# An antibody Fv against a DUF3263 protein

The surface covered by this antibody Fv is made up of several helical stretches, a short loop between two of them, and the C-terminal end of the target, a DUF3263 domain-containing protein from Actinomycetota.

Target sequence: MQTKTTAVPALEQVVRWRREQLEGSGFAPALATRVAGNTDYDLHALVELVERGCPPEFAVRILAPVEEKSAA

Starting Fv: VH: EVQLVQSGAEVKKPGSSVKVSCKASGYTFTDYIMHWVRQAPGQGLEWIGYIDPEFDSTKYAQKFQGRVTLTSDKSTSTAYMELSSLRSEDTAVYYCARASEQSLAMDVWGQGTTVTVSS VL: DIQMTQSPSSLSASVGDRVTITCRASEHISDYLSWYQQKPGKVPKLLIYNADELEEGVPSRFSGSGSGTDFTLTISSLQPEDVATYYCQHLGTGGMTFGQGTRLEIK

Backbone model:
Amino acid sequence: MQTKTTAVPALEQVVRWRREQLEGSGFAPALATRVAGNTDYDLHALVELVERGCPPEFAVRILAPVEEKSAA
Amino acid sequence: EVQLVQSGAEVKKPGSSVKVSCKASGYTFTDYIMHWVRQAPGQGLEWIGYIDPEFDSTKYAQKFQGRVTLTSDKSTSTAYMELSSLRSEDTAVYYCARASEQSLAMDVWGQGTTVTVSS
Amino acid sequence: DIQMTQSPSSLSASVGDRVTITCRASEHISDYLSWYQQKPGKVPKLLIYNADELEEGVPSRFSGSGSGTDFTLTISSLQPEDVATYYCQHLGTGGMTFGQGTRLEIK
């Protein structure tokens, strides 16, 4: 059952899935959206930090890519 | 040099609100989370909340949820704490404190703003 | 929120003594703990972060240890300028809760 008129680009699907995982782990929607769009963030590492008790905002800063302006 | 400079002392009546400012200099304001902490006379430190100025996200201590609002103004590198429905037990020195880049502990503190709530 | 309990509430020690201050969390907090020093009339100053990492510019006589629920701040050889109140703080999603403080005085 395919509801989309054209294929959603693979990147958009990955970003949506990443955002959903982050939100499900306690990230606020705005933060989840920004982080999901930059695939240089290690999603697994972020979720692990938050599950250990690190607040999402801090986890993002601890695990920020070395060059934060890298393409998503 | 990294500095946090807070607004001056306030005297308030019960039931009113107060808004304390914290102007940052010597670093990129949006790169760091800002904490707010208070200390009642002769008492210990009490965490109020933090704001992430890059994402406009906040977290508040449960005790202050519903009475505190943290905001920031990126154009002036200034963080704000507003506390409403003031009571006498809100009399304290209020601090802003910058989160460390590595640990998010509070590595730079403002000079404090004395808020006195009395009738 | 997670509660942080410090022991002792106050202590008095001589110059040169080894001093230990403890902090207990009501739940497991990994190593998400910092220590602060507040001298009389001054703003707090960060000493230790991540339970055992020394902040830049802090004398090496200060050290931190522990993980989970039990944490210790140690001053290996007490100096006159170490008169202060010391606070631990949890830094995590369970809250950013401070301990009640430990007042350190010189005999």
């Amino acid at each position: 059952m395919q509801t989309k008129t054209t294929a959603v680009p693979a990147l958009e699907q990955v970003v949506r899935w990443r955002r959903e995982q982050l939100e499900g782990s306690g990230f606020a929607p705005a933060l989840a959206t920004r982080v999901a769009g930059n695939t240089d963030y290690d999603l697994h590492a972020l979720v692990e930090l938050v599950e250990r008790g690190c607040p999402p905002e801090f986890a993002v800063r601890i695990l920020a890519p070395v060059e934060e302006k890298s393409a998503a | 040099e990294v500095q946090l400079v807070q607004s001056g002392a306030e005297v308030k009546k019960p039931g009113s609100s107060v808004k304390v400012s914290c102007k940052a200099s010597g670093y990129t304001f949006t790169d760091y989370i800002m904490h707010w902490v208070r200390q009642a006379p002769g008492q210990g430190l009490e965490w109020i909340g933090y704001i992430d100025p890059e994402f406009d996200s906040t977290k508040y201590a449960q005790k202050f949820q519903g009475r505190v609002t943290l905001t920031s103004d990126k154009s002036t590198s200034t963080a704000y704490m507003e506390l409403s429905s003031l009571r006498s037990e809100d009399t304290a020195v209020y601090y802003c404190a910058r989160a460390s880049e590595q640990s998010l502990a509070m590595d730079v503190w403002g000079q404090g703003t004395t808020v006195t709530v009395s009738s | 929120d997670i509660q942080m309990t410090q022991s002792p509430s106050s202590l008095s020690a001589s110059v040169g003594d080894r001093v230990t201050i403890t902090c207990r969390a009501s739940e497991h907090i990994s190593d998400y703990l910092s220590w602060y020093q507040q001298k009389p009339g001054k703003v707090p100053k960060l000493l230790i972060y991540n339970a055992d990492e020394l902040e830049e510019g802090v004398p090496s006589r200060f050290s931190g240890s522990g993980s989970g629920t039990d944490f210790t701040l140690t001053i290996s050889s007490l100096q006159p300028e170490d008169v202060a109140t010391y606070y631990c703080q949890h830094l995590g999603t369970g809250g950013m809760t401070f301990g009640q403080g430990t007042r350190l005085e010189i005999k």

All structures and effects of edits were inferred from computational predictions, and none was measured. Residues are numbered sequentially along each chain. Each step edited the incumbent, the best design up to that point.

## CDR-L3 and CDR-H1

Step 1 made light-chain M96L, and the predicted effect was negative. Neither the starting Fv nor this CDR-L3 variant could be placed reliably on the target, so no contacts explained why the branched leucine fared worse than the flexible methionine.

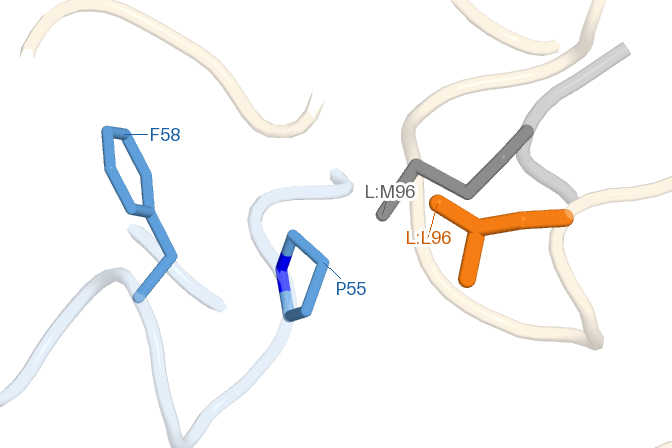
Light-chain M96L with target Pro55 and Phe58, showing the old side chain in gray, the new one in orange and the target residues in blue. Each close-up shows one of several predicted models, with close polar atoms joined by dashes; a bond that most other predictions lack is treated as absent in the text.

Step 2, heavy-chain Y32V + light-chain T93A, gave weaker predicted binding. It removed an aromatic ring from CDR-H1 and a hydroxyl from CDR-L3, but the binding mode remained too uncertain to suggest a cause. The starting Fv stayed the incumbent.

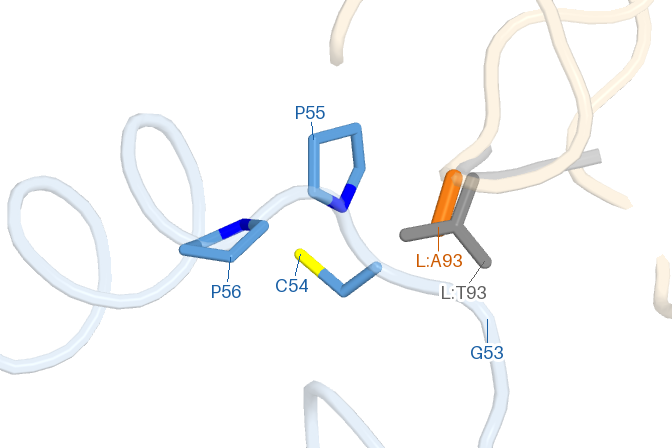
Light-chain T93A beside target Gly53, Cys54, Pro55 and Pro56.

## CDR-H1 and CDR-H3

Step 3, heavy-chain D31F + L104P, was predicted to boost binding, and both edits were carried forward. The Fv now had a well-defined position. In CDR-H1, the backbone of Phe31 hydrogen-bonded to target Arg61, and the residue lay against target Glu68, Lys69, Ala71 and Ala72. In CDR-H3, Pro104 rested on target Phe58.

Replacing aspartate may have removed repulsion from target Glu68 while adding nonpolar surface. Proline may have stiffened CDR-H3, and its ring generally packs well against aromatic side chains. Because the edits came together, neither could take the credit alone.

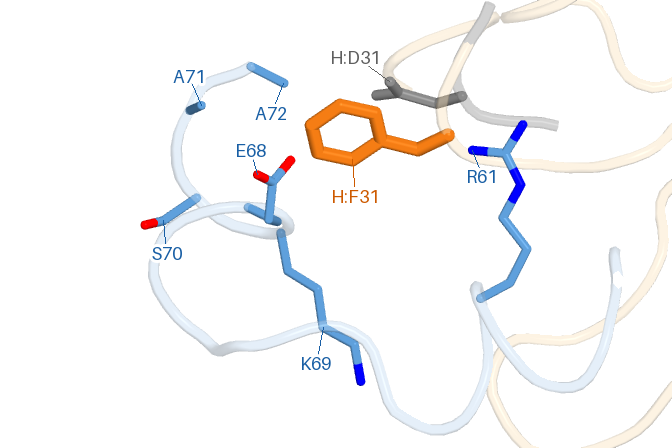
Heavy-chain D31F with target Arg61 and the stretch from Glu68 to Ala72.

Step 4 tried heavy-chain E101D + P104K, with a negative predicted effect. In the incumbent, Glu101 had only grazed target Ile62, while Pro104 had covered target Phe58. The variant had no dependable placement and was dropped. A flexible, charged lysine plausibly suited that aromatic patch poorly, although shortening the acid may also have mattered.

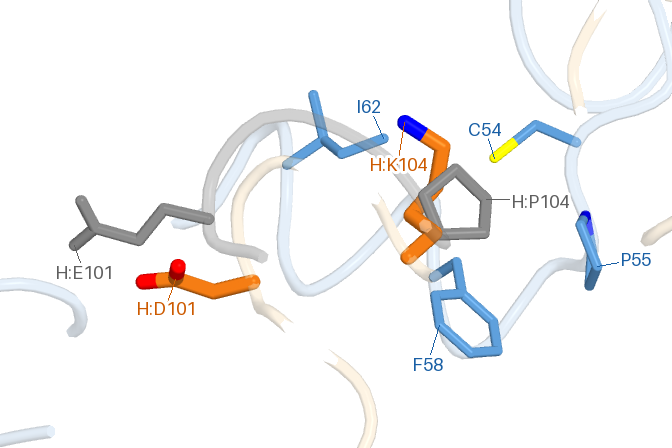
Heavy-chain E101D + P104K near target Pro55, Phe58 and Ile62.

## The target's Gly53 loop and its neighbours

With light-chain T93Y in step 5, predicted binding was stronger. Thr93 had made a main-chain hydrogen bond with the backbone of target Gly53 and touched Pro55. Tyr93 kept that bond and spread across target Gly53, Cys54, Pro55 and Pro56, suggesting that its larger surface fitted this proline-rich stretch better.

Elsewhere, light-chain Tyr32 gained packing against target Leu49 and a hydrogen bond to its backbone. Heavy-chain His35 lost its contact with target Phe58, as did heavy-chain Phe55 with target Arg34. This variant became the incumbent.

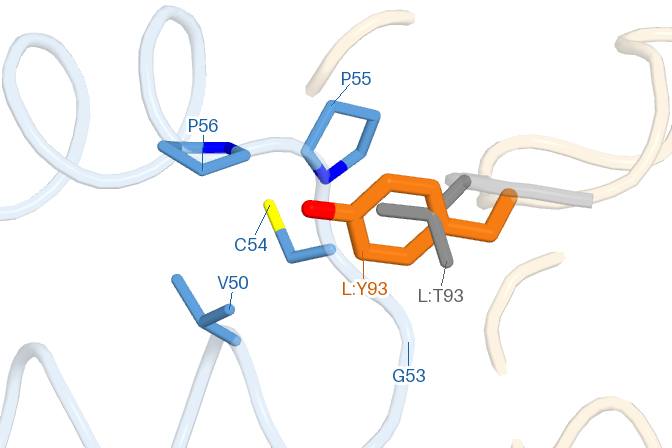
Light-chain T93Y with target Val50 and the stretch from Gly53 to Pro56.

Step 6, heavy-chain P104L + light-chain S30N, was predicted to diminish binding sharply and was discarded. Pro104 had sat on target Phe58, whereas Ser30 had merely brushed target Arg52. The variant's position was unresolved. Losing the proline seemed the likelier cause, given the serine's marginal role.

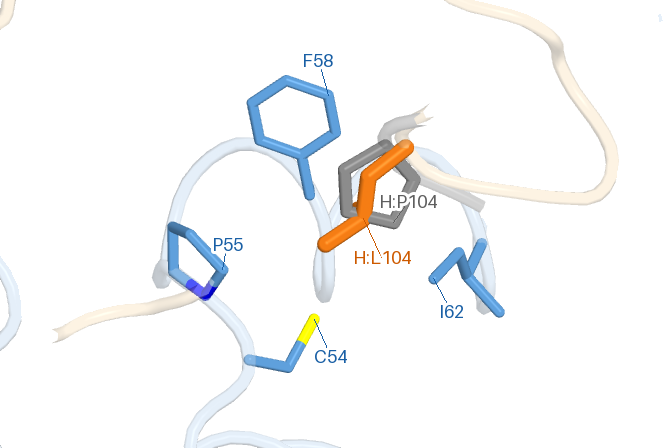
Heavy-chain P104L with target Cys54, Pro55, Phe58 and Ile62.

Step 7 combined heavy-chain Y32H + light-chain Y32D, and the predicted effect was strongly negative. The heavy-chain tyrosine had scarcely reached target Arg61. Its light-chain counterpart had bonded to the backbone of target Leu49 and lain against Leu49, Arg52, Gly53 and Cys54. No credible complex emerged, and the incumbent stood. A short, charged aspartate probably could not replace that packing or donate the hydrogen bond, though its effect was not isolated.

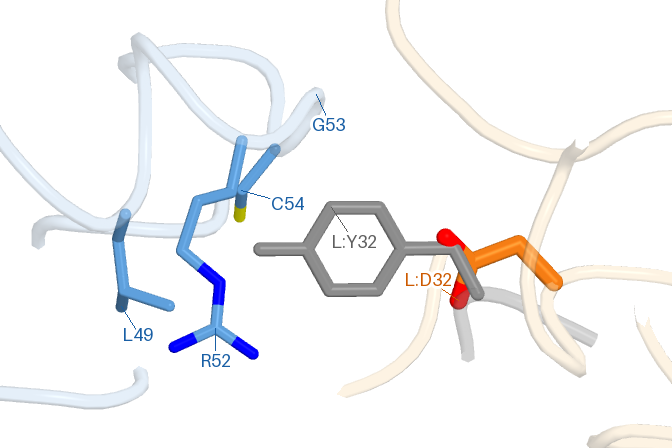
Light-chain Y32D beside target Leu49, Arg52, Gly53 and Cys54.

In step 8, heavy-chain P104L + light-chain S30P made predicted binding much weaker. The edits replaced the proline on target Phe58 and the serine at the edge of target Arg52, leaving no reliable placement, and neither was kept. The resemblance to step 6 pointed toward the shared P104L, although a new proline could also have distorted CDR-L1.

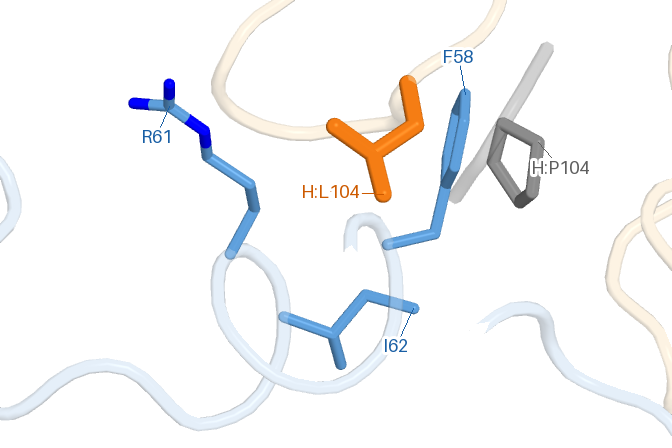
Heavy-chain P104L with target Phe58, Arg61 and Ile62.

Step 9 paired heavy-chain P104L + light-chain Y93V, with a large negative predicted effect. Pro104 had met target Phe58, and Tyr93 had spanned target Gly53 to Pro56. The variant could not be positioned with confidence and was set aside. Valine offered less surface than tyrosine, but the accompanying P104L prevented a verdict on valine itself.

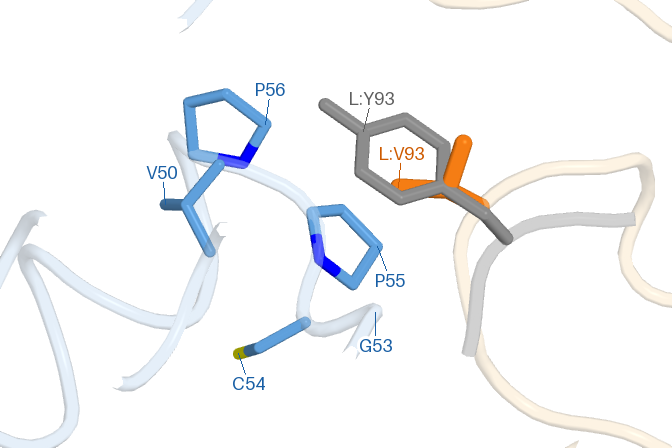
Light-chain Y93V beside target Gly53, Cys54, Pro55 and Pro56.

Step 10, light-chain Y32H, left predicted binding essentially unchanged. Tyrosine had bonded to the backbone of target Leu49 and packed broadly around the loop. Histidine bonded to the backbone of target Arg52 instead and leaned on Gly53, while heavy-chain His35 regained target Phe58. A smaller ring capable of hydrogen bonding apparently sufficed, but the incumbent kept its tyrosine.

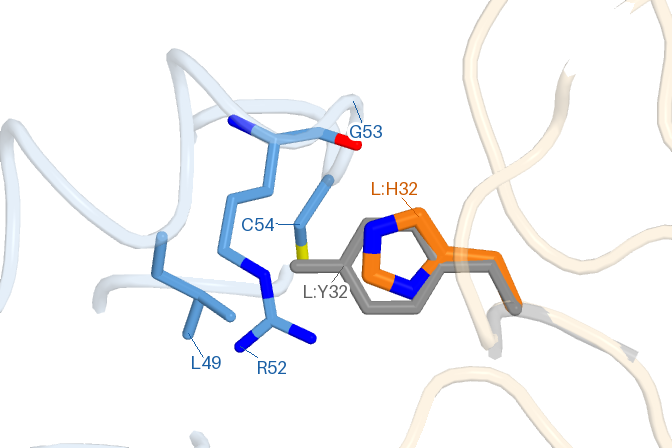
Light-chain Y32H with target Leu49, Arg52, Gly53 and Cys54.

## CDR-H2 and the target helices

Step 11 introduced heavy-chain F55R, and predicted binding was far weaker. Phe55 had rested against target Ala30 and Leu31, whereas the arginine variant had no trustworthy binding mode. A charged group was probably a poor partner for this nonpolar patch, and phenylalanine stayed.

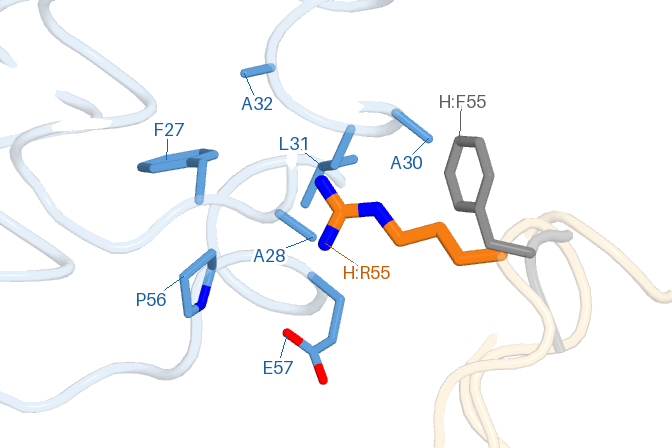
Heavy-chain F55R, overlaid on the incumbent's pose, near target Phe27, Ala30, Leu31 and Glu57.

Heavy-chain Y50K, in step 12, was predicted to diminish binding greatly. Tyr50 had hydrogen-bonded to target Glu57 and packed against both Glu57 and Phe58. Lysine could in principle pair with the glutamate, yet the variant found no convincing placement and was rejected. The site seemed to favor a ring and hydroxyl over simple charge complementarity.

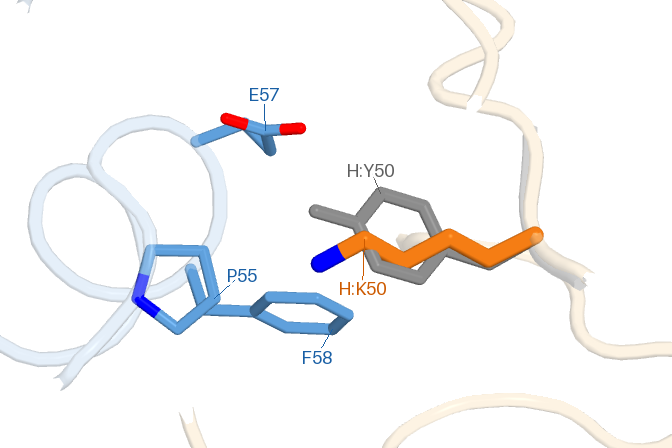
Heavy-chain Y50K, overlaid on the incumbent's pose, with target Pro55, Glu57 and Phe58.

## The target's C-terminal end and Gly53 loop

For step 13, heavy-chain F31Y + P104L, the predicted effect was strongly negative. Phe31 had contacted target Ala72 and bonded through its backbone to Arg61, while Pro104 had lain on target Phe58. The variant's arrangement was uncertain, and it was dropped. P104L had now accompanied large losses with four different partners, making it a likelier cause than the added hydroxyl.

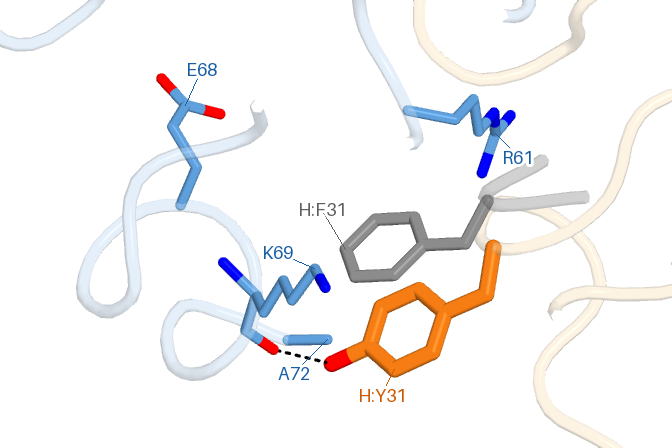
Heavy-chain F31Y with target Arg61, Glu68, Lys69 and Ala72.

Step 14, heavy-chain E101I + light-chain Y93I, had a positive predicted effect and produced a new incumbent. Glu101 had only skimmed target Arg61 and Ile62, whereas Ile101 packed against target Lys69, possibly along its aliphatic stem. Ile93 preserved the backbone bond to target Gly53 and the packing from Gly53 to Pro55, giving up Pro56.

Heavy-chain Thr28 also gained a hydrogen bond to the backbone of target Ala71 and contact with Ala72, and heavy-chain Phe31 settled against target Arg61. A closer fit at the target's C-terminal end may explain the gain, but the two edits were not tested separately.

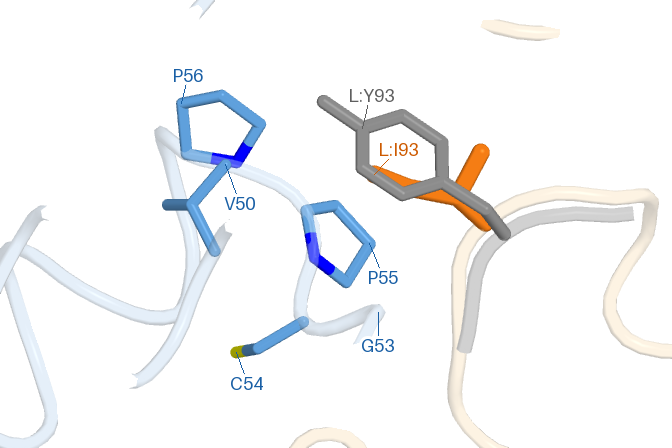
Light-chain Y93I beside target Gly53, Cys54, Pro55 and Pro56.

## CDR-H2 and the target arginines

Step 15 made heavy-chain D52G + F55P, and predicted binding was much weaker. Asp52 had formed a salt bridge with target Arg61, and Phe55 had covered target Ala30, Leu31 and Arg34. The variant lacked a reliable placement and was not kept. Loss of the charge, loss of the aromatic ring or an altered loop shape could each have contributed.

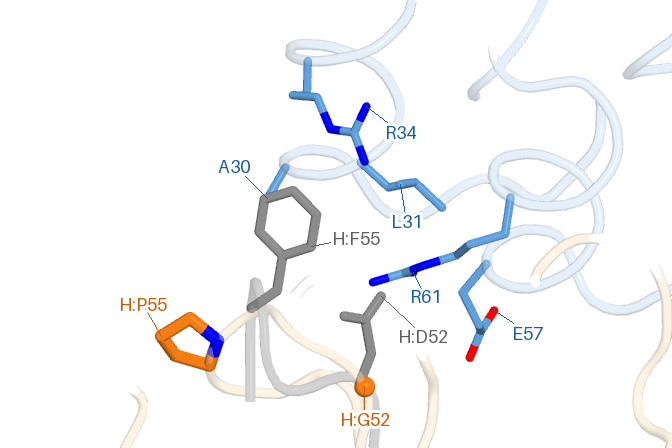
Heavy-chain D52G + F55P, overlaid on the incumbent's pose, with target Ala30, Leu31, Arg34 and Arg61.

## The whole interface

The best design came from step 14 and carried heavy-chain D31F + E101I + L104P with light-chain T93I. Its interface was confidently modelled, and its predicted binding was far stronger than that of the starting Fv.

Final Fv: VH: EVQLVQSGAEVKKPGSSVKVSCKASGYTFTFYIMHWVRQAPGQGLEWIGYIDPEFDSTKYAQKFQGRVTLTSDKSTSTAYMELSSLRSEDTAVYYCARASIQSPAMDVWGQGTTVTVSS VL: DIQMTQSPSSLSASVGDRVTITCRASEHISDYLSWYQQKPGKVPKLLIYNADELEEGVPSRFSGSGSGTDFTLTISSLQPEDVATYYCQHLGIGGMTFGQGTRLEIK

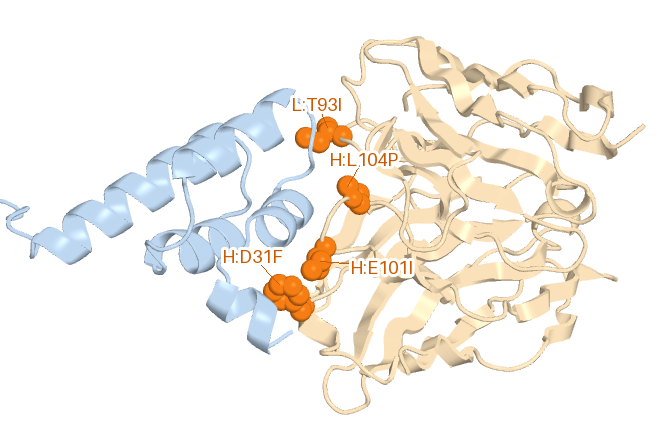
The final complex, with the target in pale blue, the binder in pale orange and the side chains that differ from the start as orange spheres.

The predictions favored a binder centred on target Phe58 and Arg61. Heavy-chain Ile33, His35, Tyr50, Ala99 and Pro104 surrounded Phe58 together with light-chain Met96, and Tyr50 also hydrogen-bonded to target Glu57. Arg61 was met by the acids at heavy-chain positions 52 and 54 and by the CDR-H1 backbone, with Glu54 also bridging to target Arg34.

Around that centre, the favored designs carried nonpolar side chains at heavy-chain positions 31 and 101 for the target's C-terminal end, and at 55 for target Ala30 and Leu31. The target's Gly53 loop accepted tyrosine or isoleucine at light-chain position 93, with the backbone hydrogen bond intact, and tyrosine or histidine at light-chain position 32.

The predictions argued most directly against lysine at heavy-chain position 50 and arginine at 55. On the evidence of paired edits, they also discouraged replacing heavy-chain Pro104, putting aspartate at light-chain position 32, or removing heavy-chain Asp52 and Phe55 together.